Side-chain changes in a minibinder against a Saccharomonospora regulator

The target was a putative transcriptional regulator from Saccharomonospora, possibly a single domain of it.

Target sequence: METSQLLKGVLDLAVLAVLRQGDGYGYDVLRRLRQSGLDEVGDASVYGTLRRLYKAGLLTTYVVASEEGPHRKYYGLNDLGRARLTESATTWRGFAATMERLLGEDP

Starting minibinder, 90 residues: DNLSEEEEEEIEYLADVMIDRAYENPELRKLARELFRRIREEGLSEEEIIELWLILFEFFLEQEGFSPEQIKKFVELFRIFLRQHPEFLQ

Backbone model:
Amino acid sequence: METSQLLKGVLDLAVLAVLRQGDGYGYDVLRRLRQSGLDEVGDASVYGTLRRLYKAGLLTTYVVASEEGPHRKYYGLNDLGRARLTESATTWRGFAATMERLLGEDP
Amino acid sequence: DNLSEEEEEEIEYLADVMIDRAYENPELRKLARELFRRIREEGLSEEEIIELWLILFEFFLEQEGFSPEQIKKFVELFRIFLRQHPEFLQ
């Protein structure tokens, strides 16, 4: 099973976790995910996840002015986003613990 | 001249990527700096500002390797988008 298939199930959680560490624009979030070891994540997946989480009311957005180009859109967690991260992390930890038990039972 | 929900989402995605790339890619950054200098300094009308955004978008699409037919289509979709979302031009 490829890492990209595993990522499909947890990309929302990964993006929320990155944003907890600090606000970021789309490419910044992508870069931070890859630096964390999720090398196979692509632009469309990350930008789409950010848009979906924003439409779900979990993120704020704001623009940062620049003298050298267009204003860049940044994303941050709001209170609902932080709550969703906590809930999703708890679910993930329970799932991961179950998987570790199963894998440790291999003959 | 209305965008479907799917067309609007696709154009927003491409525009967001273009904007981020304008800070990473030297050729796109050089063009963006000049166009946005003009937007800040030259007292341009809304339609003139839209045309500058379209120049940047077309260059971006060329660098991404889109076909001439795709570029023509996406440039027209972006024009419609910008006219419907003037807050984007801020």
């Amino acid at each position: 099973m490829e890492t990209s298939q595993l990522l499909k199930g947890v990309l929302d959680l990964a993006v929320l976790a990155v944003l907890r560490q600090g606000d970021g624009y789309g490419y910044d979030v992508l870069r931070r995910l890859r630096q964390s070891g999720l090398d196979e994540v692509g632009d469309a997946s990350v930008y789409g996840t950010l848009r979906r989480l924003y439409k779900a009311g979990l993120l704020t957005t704001y623009v940062v002015a620049s003298e050298e180009g267009p204003h860049r859109k940044y994303y941050g967690l709001n209170d609902l986003g932080r709550a969703r991260l906590t809930e999703s992390a708890t679910t993930w930890r329970g799932f991961a613990a179950t998987m570790e038990r199963l894998l440790g039972e291999d003959p | 001249d209305n965008l479907s929900e799917e067309e609007e989402e696709e154009i927003e995605y491409l525009a967001d990527v273009m904007i981020d790339r304008a800070y990473e890619n030297p050729e796109l950054r050089k063009l963006a700096r000049e166009l946005f200098r003009r937007i800040r300094e030259e007292g341009l009308s809304e339609e003139e500002i839209i045309e500058l955004w379209l120049i940047l978008f077309e260059f971006f699409l060329e660098q991404e390797g889109f076909s001439p037919e795709q570029i023509k289509k996406f440039v027209e979709l972006f024009r419609i988008f910008l006219r419907q979302h003037p807050e984007f031009l801020q």

All structures were computed rather than measured, and each outcome came from comparing how predicted interfaces scored.

1. V17I+R21H+Q90N was made on the starting binder, in which Val17 lay against target Tyr47, Arg21 formed a salt bridge with target Asp43, and the Gln90 backbone hydrogen-bonded to target His71. The variant ranked lower, so the start remained the working design. Ile17 and Asn90 kept the old contacts, but His21 only grazed target Tyr27 and Asp43. Shortening that side chain may have cost useful contact, although the three changes were not separated.

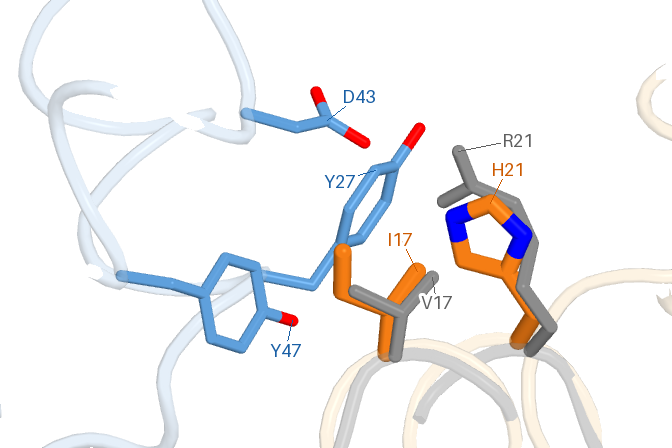
V17I and R21H beside target Tyr27, Asp43 and Tyr47, with old side chains in gray, new ones in orange and target residues in blue. In every panel, a dashed line is a polar contact in that particular model; the text counts only contacts that most of the models share.

2. I19V+W53Y trimmed two binder residues that rested on target Pro70, with Ile19 also touching target Arg72. Predicted affinity was essentially unchanged, and the pair was not kept. Val19 held both contacts, whereas Tyr53 hardly reached the proline, and binder Tyr23 gained a hydrogen bond to the backbone of target Gly69. Both positions seemed to tolerate a little less bulk.

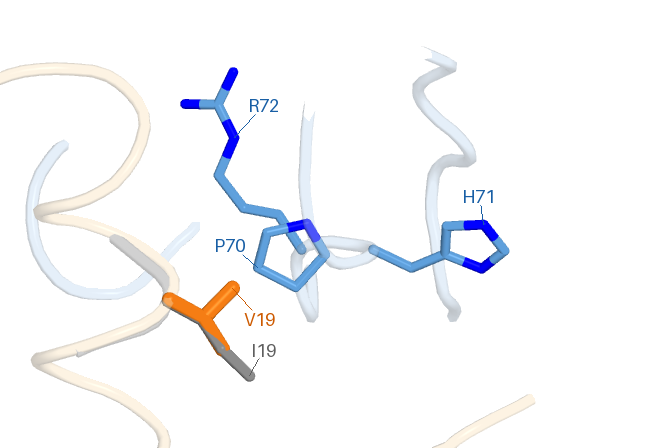
I19V next to target Pro70, His71 and Arg72.

3. E12R+Y23A+R33A replaced Glu12, which paired with target Arg51, and Arg33, which touched target Glu68. It also replaced Tyr23, which lay along target Ser66, Gly69, Pro70 and Arg72, hydrogen-bonding to the serine and the proline backbone. This design scored far below the working design, and the model could not place it reliably. Removing the tyrosine ring plausibly released the target loop, while Arg12 may have been repelled by target Arg51.

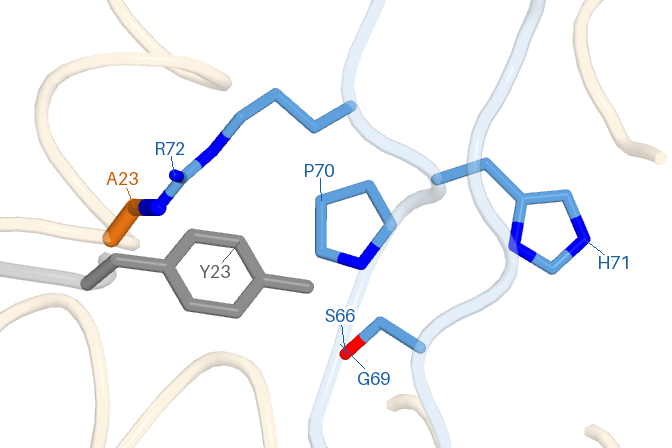
Y23A with target Ser66, Gly69, Pro70, His71 and Arg72.

4. I19V+E64K+L89I shortened the binder side chain on target Pro70 and Arg72 and altered two residues that had no consistent partner on the target. It was predicted to bind better and became the working design. Val19 kept its contacts, and Lys64 and Ile89 made no lasting ones. Elsewhere, binder Glu12 gained a salt bridge with target Lys73 and binder Asp20 gained hydrogen bonds with target Gly26 and Arg72, while binder Arg21 lost its bridge to Asp43. Contacts at the changed positions did not explain the gain.

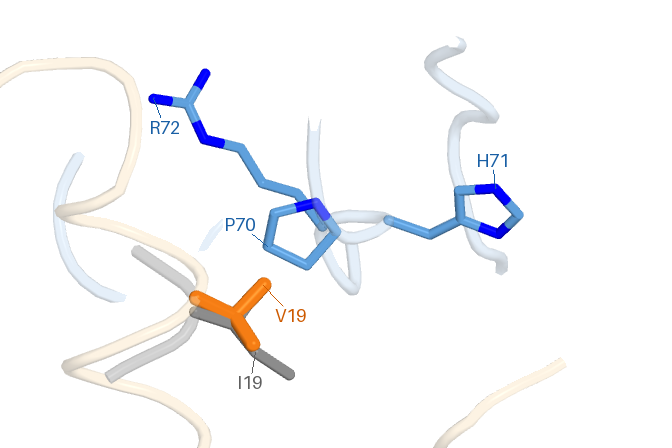
I19V against target Pro70, His71 and Arg72.

5. E9W+D20S+E24W exchanged three acids on the binder's first helix. Glu9 touched target Arg51, and Glu24 met target Tyr27 and Arg72. Asp20 sat among target Tyr25, Tyr27 and Tyr47, hydrogen-bonding to Tyr47 and the backbone of Gly26 and Tyr27. Predicted affinity decreased sharply, and no dependable binding mode emerged. Serine was probably too short to replace the aspartate's network, though two bulky tryptophans in place of acids near target arginines could also have contributed.

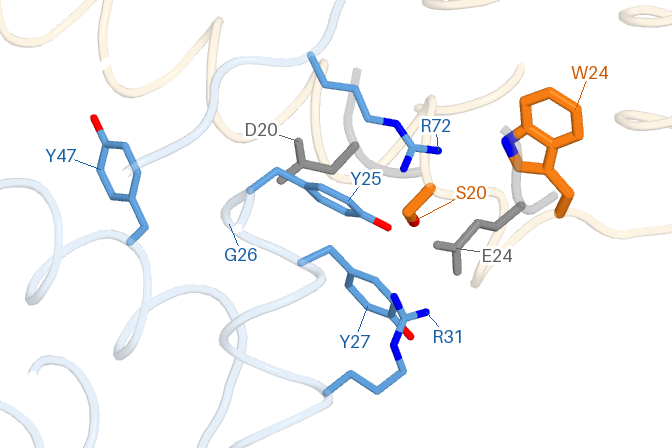
D20S and E24W among target Tyr25, Gly26, Tyr27, Arg31, Tyr47 and Arg72.

6. S4T+R21M changed Ser4, which had no regular target contact, and Arg21, which by then leaned on target Tyr27. The result scored above the working design and replaced it. Met21 stayed on Tyr27, binder Lys64 now formed a salt bridge with target Asp43, and binder Tyr13 and Glu24 added contacts with target Ala44 and Tyr25, respectively. A flexible, nonpolar methionine likely suited the aromatic ring, and removing the arginine may have made Asp43 more available to the lysine.

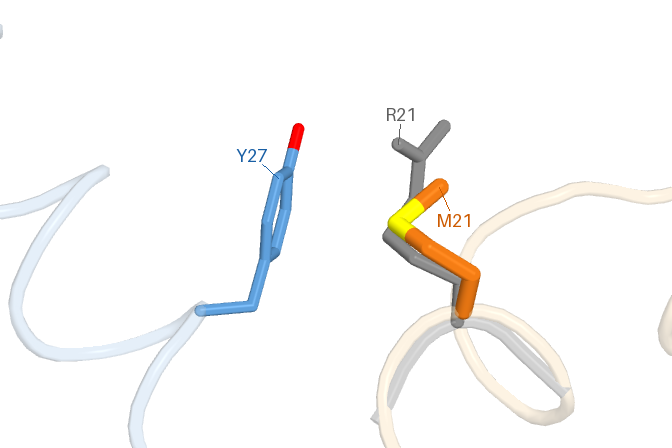
R21M beside target Tyr27.

7. In A22L+E24F+R40V, the original Ala22 touched target Pro70, and Arg40 hydrogen-bonded to the backbone of target Glu67. Glu24 lay on target Tyr25 and Tyr27, with a hydrogen bond to the former and a salt bridge to target Arg31. By the model, the variant was much less likely to bind. Leu22 and Phe24 retained the packing, but phenylalanine made neither polar bond, Val40 lost contact, and binder Tyr23 withdrew from target Ser66 and Gly69. Nonpolar bulk apparently could not substitute for the polar links.

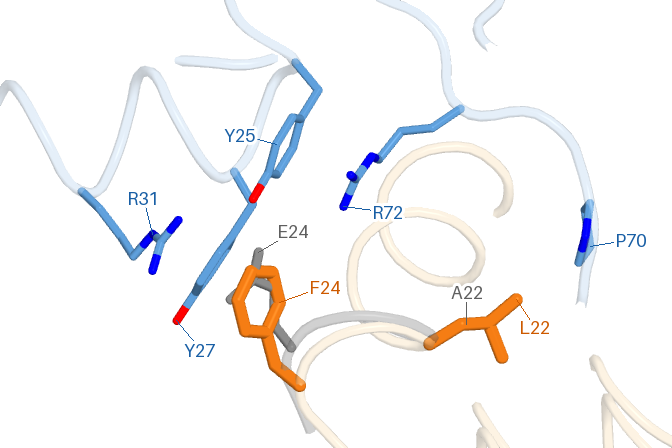
E24F and A22L with target Tyr25, Tyr27, Arg31, Pro70 and Arg72.

8. N2V+E9F altered Asn2, which had no stable target partner, and Glu9, then salt-bridged to target Arg51. The design was predicted to bind worse and was dropped. Phe9 still lay against the arginine, and Val2 found no partner. The lost charge pair was the likeliest cost in this pose, though that did not make an acid indispensable at position 9.

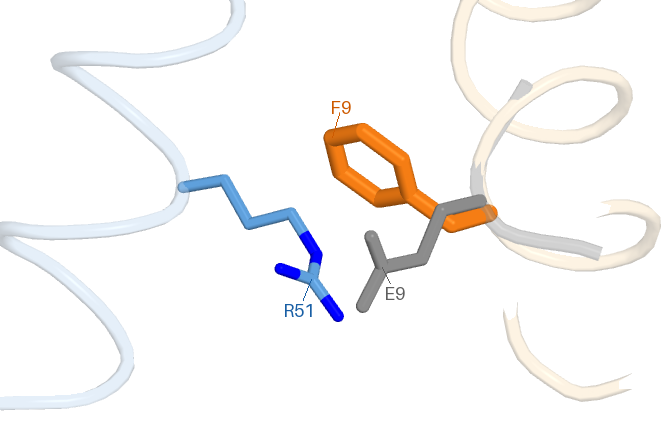
E9F next to target Arg51.

9. E9I+D16E+V19D involved Glu9, paired with target Arg51; Asp16, which touched target Tyr47 and bridged to Lys73; and Val19, resting on target Pro70 and Arg72. It ranked far lower. The binder moved, with Glu16 taking the bonds to target Gly26, Tyr27 and Tyr47 that Asp20 had made in the working design. Asp19 paired with target Arg72, Ile9 met target Tyr47 and Arg51, and binder Tyr13 lost its hydrogen bonds to target Asp43 and Ala44. The new carboxylates may have drawn the helix into a poorer register.

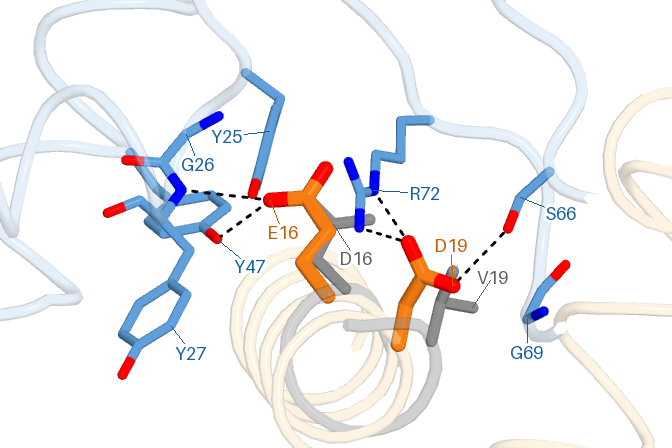
D16E and V19D near target Tyr25, Gly26, Tyr27, Tyr47, Ser66, Gly69 and Arg72, with the old binder laid onto the new pose.

10. E9K+Y13D+Y23R reversed the charge facing target Arg51 and replaced two binder tyrosines. Tyr13 had covered target Asp43, Ala44 and Tyr47, and Tyr23 had lain across target Ser66, Gly69, Pro70 and Arg72. A large decrease in predicted affinity followed, with no trustworthy placement of the binder. Each new residue would have faced a like charge in the old pose, so repulsion probably compounded the loss of both rings.

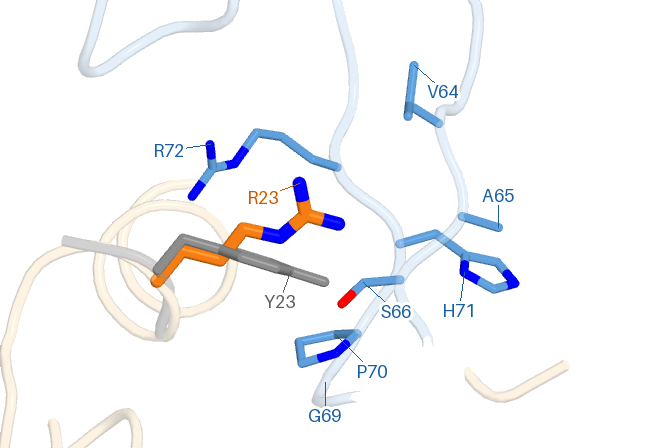
Y23R alongside target Val64, Ala65, Ser66 and Gly69 to Arg72.

11. N2V+V19T+W53Y combined a change at the unengaged Asn2 with changes at Val19, on target Pro70 and Arg72, and Trp53, also on Pro70. This variant ranked higher, and all three changes were carried forward. Thr19 and Tyr53 preserved those contacts, while binder Leu56 reached target Pro70 and binder Phe36 reached target Glu68. Threonine has valine's branched shape, and the smaller ring at 53 may have let the target loop settle closer. However, N2V and W53Y had each appeared earlier without a gain, so no single change could be credited.

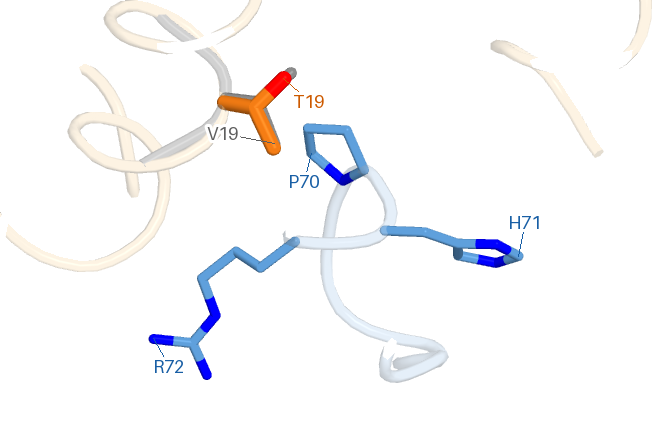
V19T beside target Pro70, His71 and Arg72.

12. D20G+E24N+L56I replaced Asp20 in the target's tyrosine cluster, Glu24 on target Tyr25, Tyr27 and Arg31, and Leu56 on target Pro70. The design was predicted to bind much worse. In a displaced pose, Gly20 only brushed target Arg72, Asn24 and Ile56 had no consistent partners, and binder Tyr13 and Asp16 lost contacts too. Glycine offers no side-chain hydrogen bonds and tends to weaken helices, making it a plausible main cause.

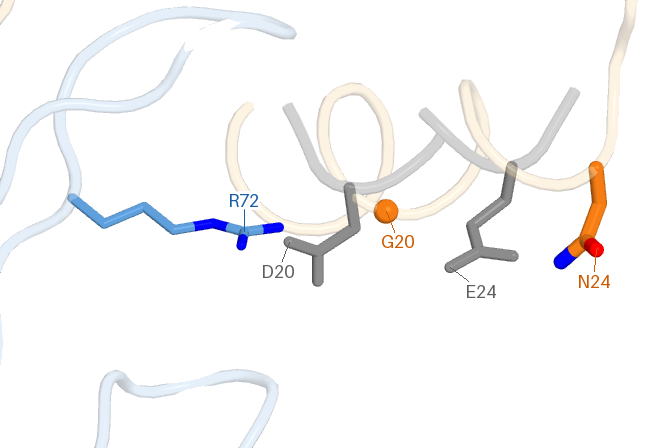
D20G and E24N with target Arg72, the old binder superposed on the new pose.

13. R33E+L56F+Q90L changed Arg33, salt-bridged to target Glu68; Leu56, against target Pro70; and Gln90, whose backbone bonded to target His71. It scored below the working design. Glu33 put a negative charge near Glu68, Leu90 scarcely reached His71, and neither Phe56 nor binder Tyr53 held the proline. Repulsion and looser packing around the target loop could both have played a part.

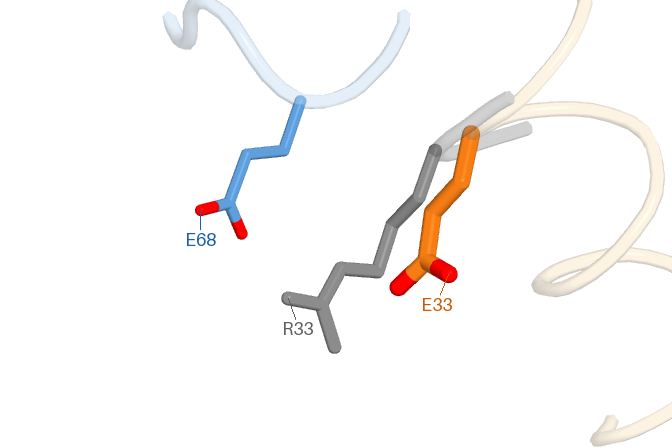
R33E opposite target Glu68.

14. R33W+R40A exchanged two arginines on the binder's second helix, the first paired with target Glu68 and the second bonded to the backbone of target Glu67. The model judged this design less likely to bind. Trp33 made only marginal contact with Glu68, and Ala40 made none that persisted. This acidic stretch of the target seemed to prefer long, positively charged hydrogen-bond donors.

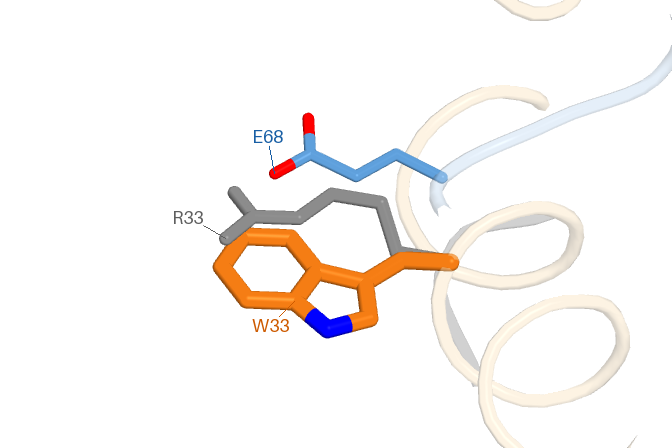
R33W near target Glu68.

15. D20Q+A32N+F36Y altered Asp20, bonded to target Gly26, Tyr27 and Tyr47; Ala32, at the fringe of target Glu68 and Gly69; and Phe36, which covered target Glu68 to Pro70. Predicted affinity decreased greatly. The binder shifted, and Gln20 bonded to target Tyr25 in place of the former partners. Asn32 gained a hydrogen bond to the Glu68 backbone, but Tyr36 merely skimmed target Ser66 and Glu67. The longer, neutral glutamine probably could not reproduce the aspartate's geometry.

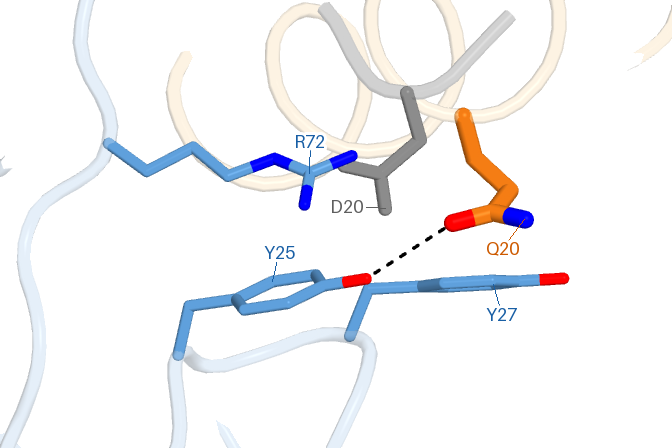
D20Q with target Tyr25, Tyr27 and Arg72, the old binder overlaid on the new pose.

16. T19I+D20H+A32M enlarged Thr19 on target Pro70 and Arg72, Asp20 among the target tyrosines, and Ala32 at the edge of the target loop. The variant ranked far below the working design. Ile19 kept its contacts and Met32 reached target Gly69 and Pro70, but the pose moved, and His20 met target Tyr25 and Tyr27 without the backbone bonds. Since the starting design had accommodated Ile19, the histidine was the stronger suspect, its ring perhaps too large for the aspartate's site.

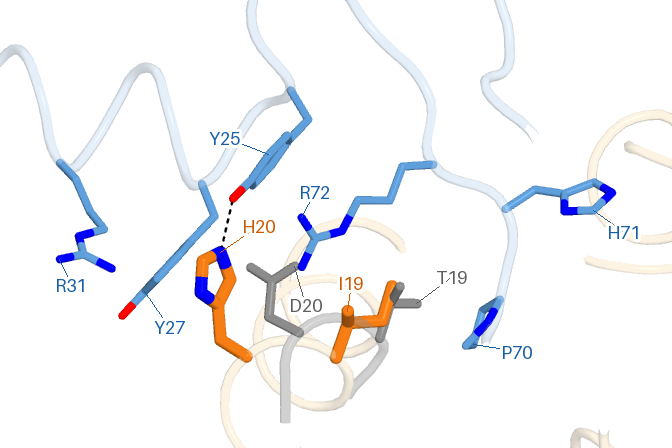
D20H and T19I with target Tyr25, Tyr27, Arg31 and Pro70 to Arg72, the old binder laid onto the new pose.

17. D20E+E24F lengthened the acid bonded to target Gly26, Tyr27 and Tyr47, and replaced the one bonded to target Tyr25 and Arg31. It was predicted to bind far worse. With the binder repositioned, Glu20 bonded to target Tyr25, Arg31 and Arg72, Phe24 had no lasting contact, and binder Asp16 lost target Tyr47 and Lys73. Charge alone appeared insufficient at position 20, although E24F, also present in trial 7, may have shared the blame.

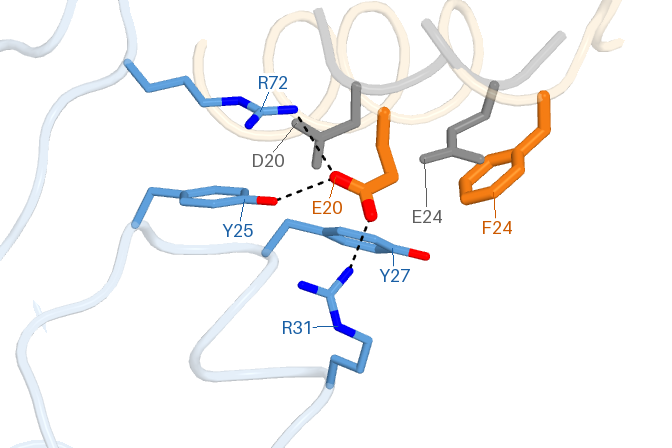
D20E and E24F with target Tyr25, Tyr27, Arg31 and Arg72, the old binder superposed on the new pose.

18. E9F+F36L+L56N replaced Glu9, by then paired with target Lys55; Phe36, over target Glu68 to Pro70; and Leu56, on Pro70. It scored about level with the working design and was not adopted. The pose shifted, with Phe9 against target Tyr47, Gly48 and Arg51, Leu36 on target Glu67, and Asn56 just reaching the loop. Binder Glu5 and Glu8 gained salt bridges to target Arg51. These additions may have offset the contacts lost by binder Tyr13 and Asp16.

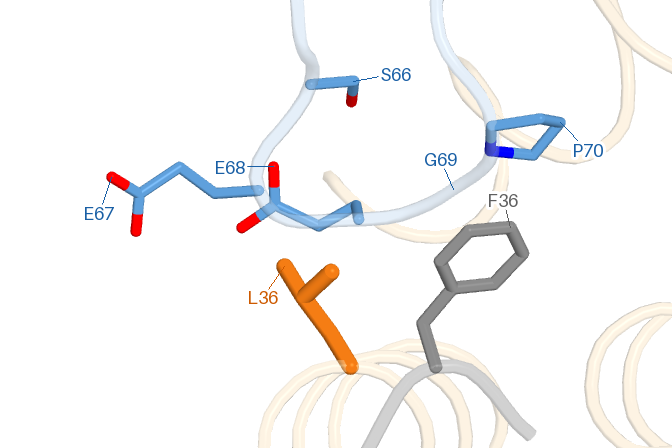
F36L beside target Ser66, Glu67, Glu68, Gly69 and Pro70.

The best design overall came from trial 11. It carried N2V+S4T+I19T+R21M+W53Y+E64K+L89I relative to the start, had a confidently modelled interface, and was predicted to bind far better than the starting binder.

Final sequence: DVLTEEEEEEIEYLADVMTDMAYENPELRKLARELFRRIREEGLSEEEIIELYLILFEFFLEQKGFSPEQIKKFVELFRIFLRQHPEFIQ

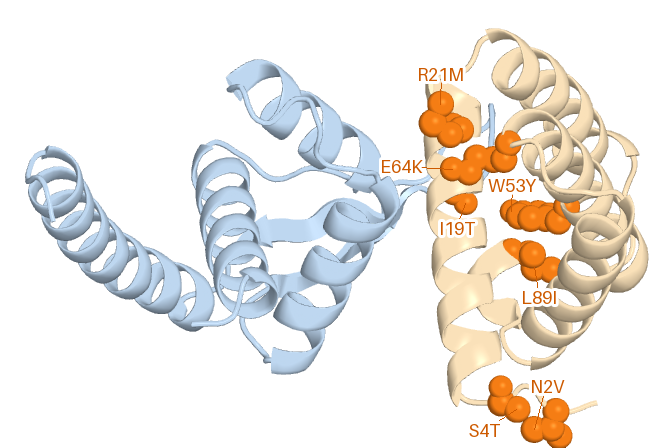
The final complex, with the target in pale blue, the binder in pale orange and side chains that differ from the start as orange spheres.

The predictions favored a binder anchored by aspartate at position 20, whose short side chain bonded to target Tyr47 and the backbone of Gly26 and Tyr27. Every design with serine, glycine, glutamine, histidine or glutamate there ranked far lower, though each carried other changes. Along the same helix, they favored Tyr13 against target Asp43, Ala44 and Tyr47, methionine at 21 on target Tyr27, and Tyr23 along the target loop. Acids at 12 and 16 faced target Lys73, and Glu24 faced target Arg31.

Around target Pro70, the preferred binder offered an uncharged, branched residue at 19, alanine at 22, aromatic rings at 36 and 53, and leucine at 56, although positions 9, 36 and 56 could change together at little predicted cost. Arginines at 33 and 40 suited target Glu68 and Glu67, and Lys64 complemented target Asp43. The predictions argued against stripping out the binder's Tyr13 or Tyr23, placing like charges face to face, trading Glu24 for an aromatic residue, or introducing acids that might pull the first helix out of register.